The target is a DUF960 domain-containing protein from Turicibacter, or possibly one domain of it. The site spans the edge of its first strand, a neighboring helix and several more strands and loops. The starting binder has 87 residues, forming two strands and two helices. All structures and binding effects here are computed, and none are measured.

Target sequence: MQRYITSGVNEQISIDIQLFCWYCYEVVKATGKYDYLQVFELKTVGEDTQQIEHRQEVPEYNQVYQLKSINPIEQKIFIIDEGEYATMLLAEEY

Starting binder: LRVLLLRGRKREVYAYELDEFITEFLDELFREFKDVFVVFDDDDDDDEDRQELIERFLEKIQEFSREYMRRIRRRRRGRFIIIRRRR

Predicted structure:
């Protein structure tokens, strides 16, 4: 399975956050019951914490993580599974 | 830079440089940390151990991210050297 990102992701999302999101996607995908659309909401908590909420609609799944970050960001990201490949993009690019 | 279909619509996208290196890393993380992301029904003692595992997991990602970027930068310097060479 090949991974792709949009220019928005490449320009705005640091590689460590990208890898974290890909990992969460792989974990859910390994269950065999996963949605084609994986949603990641990135929020700041205080000055040094990146919150990431990973969710999907069917079957319903939601997990929230808090990561130490020098520069937390506000953003909403999708990973869309097309079978042979998956693409990470900003929700505004959809 | 490529153009591929995203839900039936054409979209410009990029593949990762050194994607095989990322794949190896994610496979290693999955094997090492599979229990971190399993739903727990257990008592409070597991919460502290789980939190330590999450911190180690984050350290691994940050470590890999630094190494990945170092390799990307090294490859780009190599391309500069090739471009500058006389034929």
């Amino acid at each position: 399975m090949q991974r792709y990102i949009t220019s928005g992701v490449n320009e705005q999302i640091s590689i460590d956050i990208q890898l974290f999101c890909w990992y969460c996607y792989e974990v859910v995908k390994a269950t065999g019951k996963y949605d084609y659309l994986q949603v990641f909401e990135l929020k700041t908590v205080g000055e040094d914490t990146q919150q990431i909420e990973h969710r999907q609609e069917v079957p319903e799944y939601n997990q929230v993580y808090q990561l130490k970050s020098i520069n937390p960001i506000e953003q909403k990201i999708f990973i869309i599974d097309e079978g042979e490949y998956a693409t990470m993009l900003l929700a505004e690019e959809y | 830079l490529r153009v591929l279909l995203l839900r039936g619509r054409k979209r410009e996208v990029y593949a990762y440089e050194l994607d095989e290196f990322i794949t190896e890393f994610l496979d290693e993380l999955f094997r090492e940390f599979k229990d971190v992301f399993v739903v727990f029904d257990d008592d409070d003692d597991d919460d502290e151990d789980r939190q330590e595992l999450i911190e180690r997991f984050l350290e691994k990602i940050q470590e890999f991210s630094r190494e990945y970027m170092r390799r990307i930068r090294r490859r780009r310097r190599g391309r500069f050297i090739i471009i500058r060479r006389r034929r």

Each step swaps binder residues in the reference, the best design so far.

The first step is L4I/R7P/Y14E. Binder L4 rests on target Y4 and Y85, while R7 lies against target Y36, I80 and Y94 and hydrogen-bonds to E82. Binder Y14 pairs backbones with target I5. The predicted effect is strongly unfavorable. The binder shifts, and the swapped residues lose their links to target Y4, E82 and I5. Disturbed strand pairing is a plausible cause, though no single swap can be blamed.

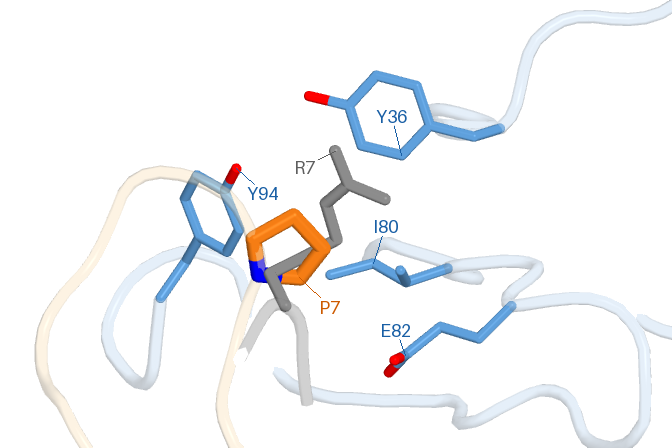
R7P beside target Y36, I80, E82 and Y94, with the old side chain gray, the new one orange and the target blue. The close-ups each come from a single predicted structure, whose polar contacts are dashed; some don't hold up in repeat predictions, and the text doesn't count them.

Next is L5H/E12T/Y68I. Binder L5 makes a backbone hydrogen bond to target Y85, E12 grazes target T6, and Y68 leans on target I15. In the model, this trio greatly weakens binding. Isoleucine still reaches target I15, but the Y85 bond disappears and the binder moves, which suggests trouble in the strands.

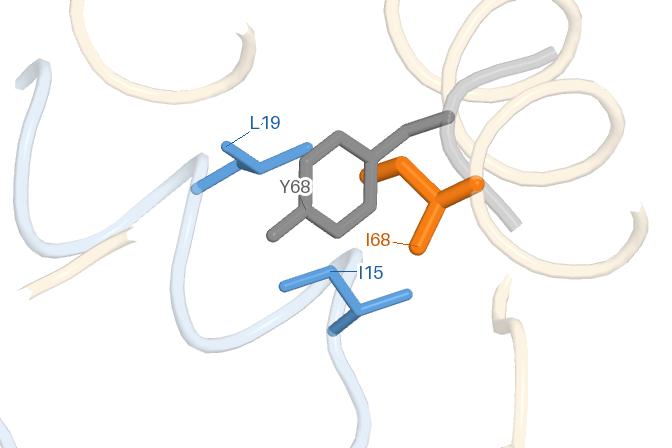
Y68I near target I15 and L19.

G78L changes a glycine in the binder's second helix that has no lasting contact with the target. After it, the binder is expected to bind about as before. Leucine finds no partner either, so we keep the reference.

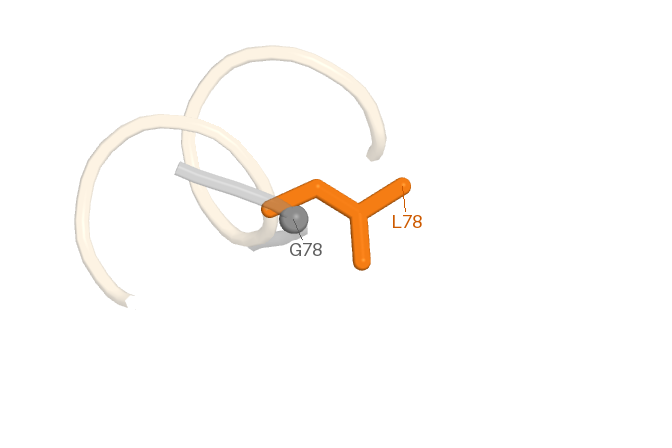
G78L, with no target residue close enough to draw.

In R2N/V38L/M69R, binder R2 starts out hydrogen-bonded to target Y4, V38 has no steady partner, and M69 touches target I15. The predicted bond with the target is stronger, and this becomes the reference. Binder N2 rests on target Y4, the longer L38 reaches target V27, and R69 forms a salt bridge with target D16. Added hydrophobic contact and charge pairing could both help, but the credit is shared.

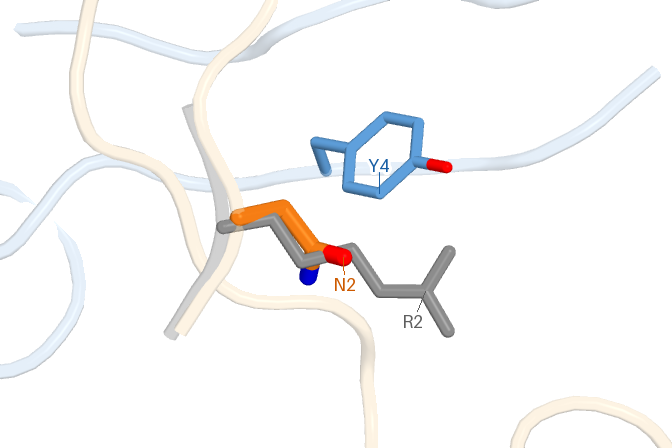
R2N beside target Y4.

F30W/S65A/I82R alters both binder helices. F30 sits on target Y23, V27 and A30, S65 now hydrogen-bonds to target D16, and I82 makes no regular contact. The variant is predicted to be a worse binder. Tryptophan adds contact with target E26, alanine cannot keep the D16 bond, and arginine finds no partner. The bulkier ring or the missing hydroxyl may be responsible.

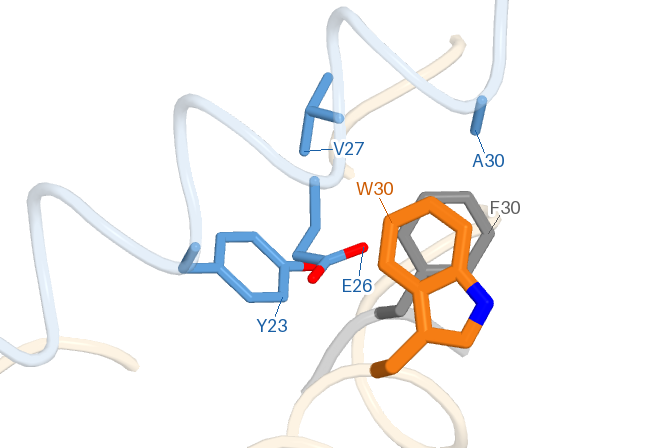
F30W among target Y23, E26, V27 and A30.

F30W alone tests that same phenylalanine on target Y23, V27 and A30. Modelled binding is worse. This time tryptophan holds V27 and A30 but leaves Y23. Since the previous variant keeps Y23 and also suffers, the likelier explanation is that the larger ring fits this helix surface awkwardly.

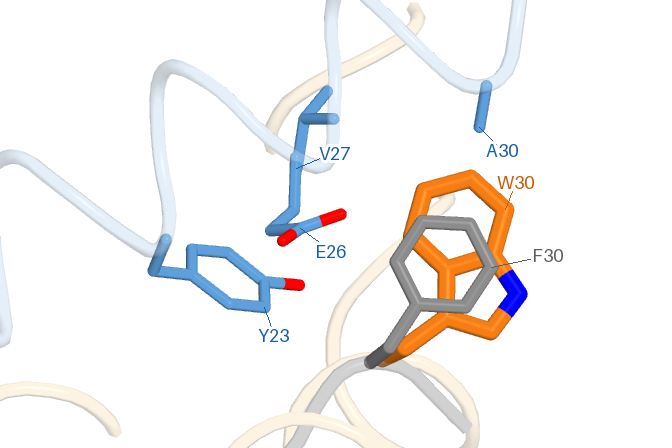
F30W on its own, with target Y23, E26, V27 and A30.

Then comes L4T/Y14L/I22V. Binder L4 touches target Y4 and Y85, Y14 pairs with target I5 and lies over T6 and S7, and I22 meets target L19. The computed effect is roughly neutral, so the reference stays. Threonine keeps both aromatic neighbors, leucine preserves the pairing while turning to target N10, and the shorter valine only brushes L19. Gains and losses may be cancelling.

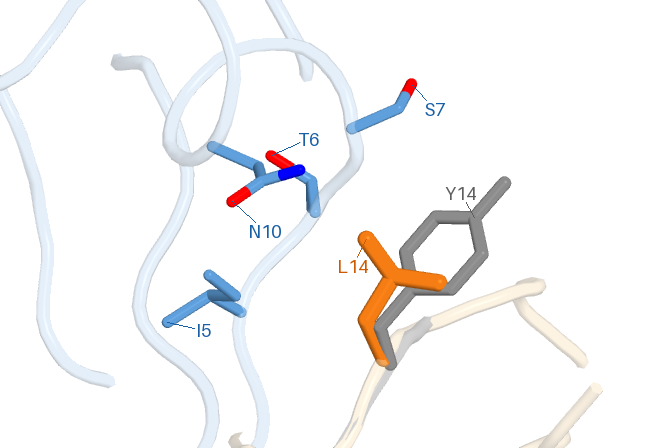
Y14L near target I5, T6, S7 and N10.

Y14L by itself replaces the tyrosine lying along target I5, T6 and S7. It strengthens predicted binding and joins the reference. Leucine again keeps the I5 backbone bond and settles against target N10, perhaps fitting this corner better than a broad ring does. By inference, L4T, I22V or both offset that benefit in the previous step.

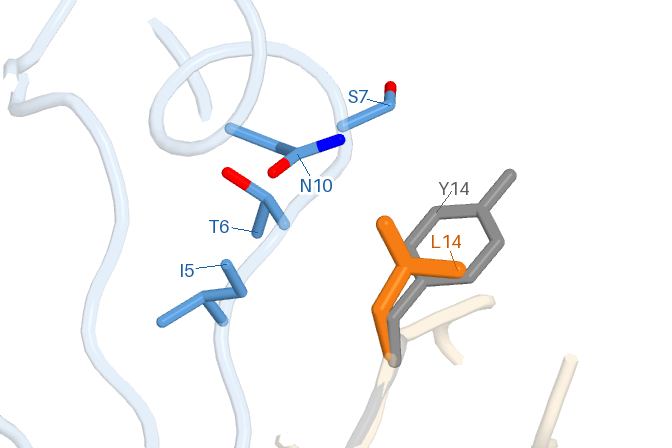
Y14L on its own, with target I5, T6, S7 and N10.

L14A trims the leucine that pairs with target I5 and touches N10. After this swap, the binder is predicted to bind far more loosely. Alanine only skims target T6 and S7, the binder shifts, and binder Y16 takes over the I5 pairing. Although that bond uses backbone atoms, a substantial hydrophobic side chain seems necessary to hold the strand in register.

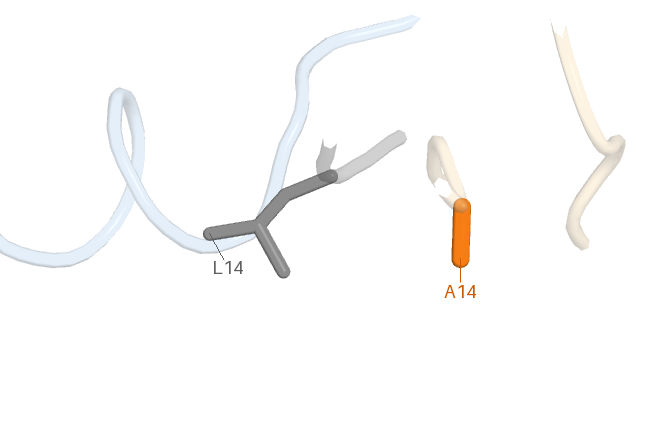
L14A, with the old binder laid onto the new pose and no target residue close enough to draw.

F33Y adds a hydroxyl to a binder ring that now only grazes target Y23. The modelled bond is about as strong as in the reference, which stays. A hydrogen bond involving backbone forms with target Y23, but binder D19 loses its salt bridge to target R3, possibly an even trade.

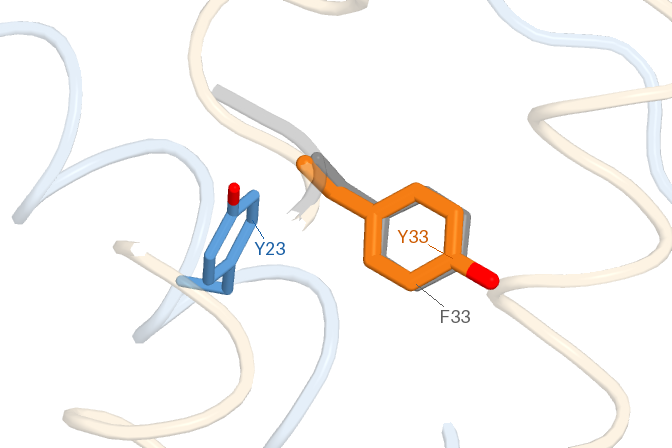
F33Y beside target Y23.

N2L replaces the binder asparagine resting on target Y4. The variant is predicted to be about as good a binder, and is not kept. Leucine rests on the same ring, suggesting that this contact accepts polar and nonpolar side chains alike.

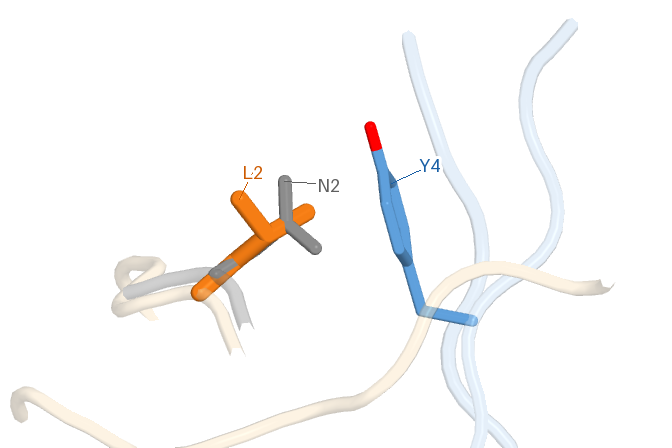
N2L beside target Y4.

In K10E/F33Y/S65A, binder K10 has no steady partner, F33 skims target Y23, and S65 hydrogen-bonds to target D16. Predicted binding is worse. Glutamate makes no lasting contact, tyrosine bonds to Y23 again, and alanine merely touches D16. Because F33Y alone is neutral, suspicion falls on the lost serine bond or on reversing a charge when the target is already acidic.

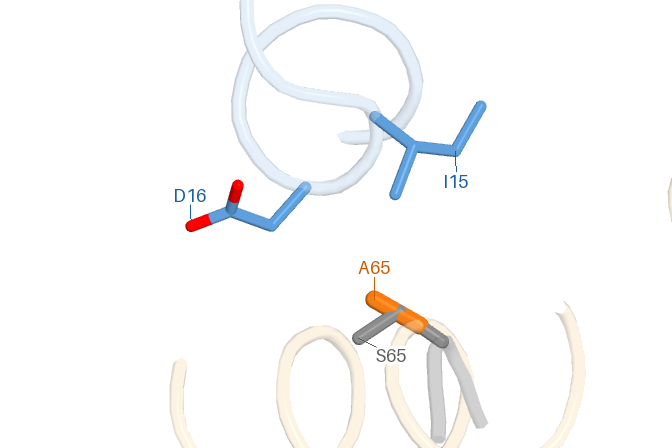
S65A near target I15 and D16.

R7H/F25Y/L58V follows. Binder R7 spans target Y36, I80, E82 and Y94, F25 brushes target L19, and L58 sits on target L67. The computed effect is unfavorable. Histidine gains a hydrogen bond to Y94 but gives up I80, tyrosine leaves L19, and valine adds target I70. Losing arginine's length and charge may matter, though the swaps are not separated.

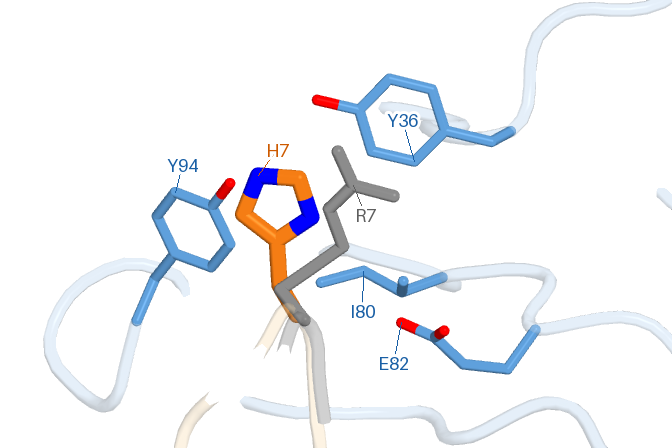
R7H among target Y36, I80, E82 and Y94.

L14E/D19E/E55R changes three contacts. Binder L14 pairs with target I5, D19 forms a salt bridge with target R3, and E55 bonds to the backbone of target K68. Together they sharply weaken modelled binding. The binder shifts, E14 pairs with target S7 instead, and E19 and R55 lose their partners. The slipped strand echoes L14A and the earlier variant carrying Y14E, making position 14 a likely contributor.

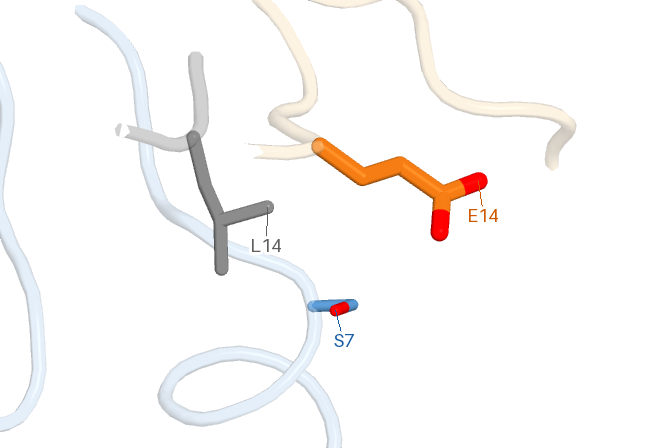
L14E near target S7, with the old binder laid onto the new pose.

R7E reverses the charge of the arginine nestled among target Y36, I80, E82 and Y94. The binder is then expected to bind more loosely. Glutamate hydrogen-bonds to both tyrosines but loses I80 and E82. The new bonds apparently cannot make up for a shorter, negative side chain in an acidic neighborhood.

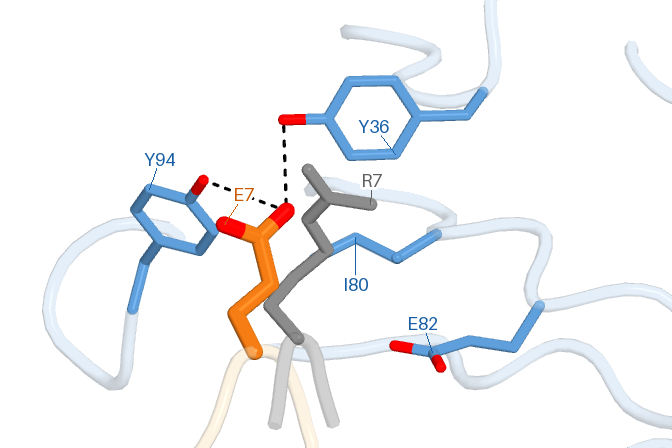
R7E among target Y36, I80, E82 and Y94.

L6S replaces a binder leucine seated on target I80, T87 and L89. The predicted bond is weaker than in the reference. Serine hydrogen-bonds to target E82 but abandons that largely hydrophobic patch, and binder N2, L4 and L5 lose contacts too. Leucine probably anchors the whole first strand.

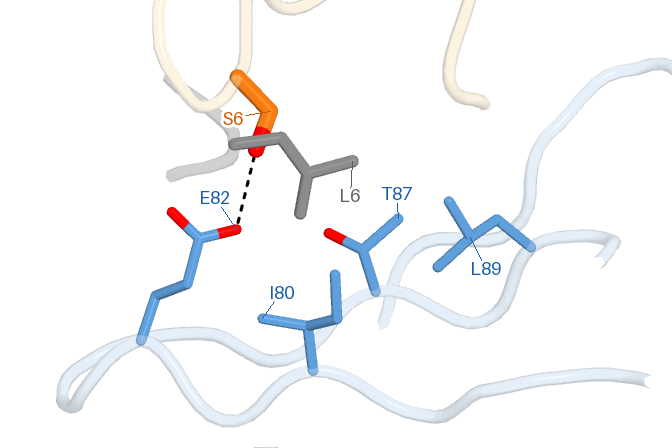
L6S near target I80, E82, T87 and L89.

The best design overall carries R2N/Y14L/V38L/M69R. It has a confidently modelled interface and is predicted to bind better than the start, although the R69 salt bridge does not appear among its contacts.

Final binder: LNVLLLRGRKREVLAYELDEFITEFLDELFREFKDVFLVFDDDDDDDEDRQELIERFLEKIQEFSREYRRRIRRRRRGRFIIIRRRR

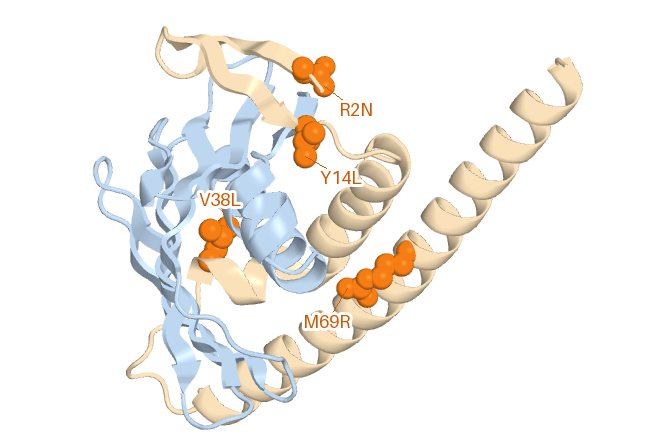
The final complex, with the target pale blue, the binder pale orange and the changed side chains as orange spheres.

For this target, the predictions favor firmly seated binder strands. Binder position 6 wants a hydrophobic side chain such as leucine on target I80 and L89. Position 7 does best with arginine, reaching across target Y36, I80 and Y94 to E82. Position 14 prefers leucine to tyrosine, keeping its backbone paired with target I5.

On the binder's helices, the predictions favor phenylalanine at 30, over target Y23, V27 and A30. Leucine at 38 against target V27 and serine at 65 bonded to target D16 look useful, though neither is tested alone. Positions 2, 33 and 78 tolerate the single swaps tried. Avoid alanine and probably glutamate at 14, serine at 6, glutamate at 7 and tryptophan at 30. In these models, a new hydrogen bond does not repay the loss of a well-seated side chain.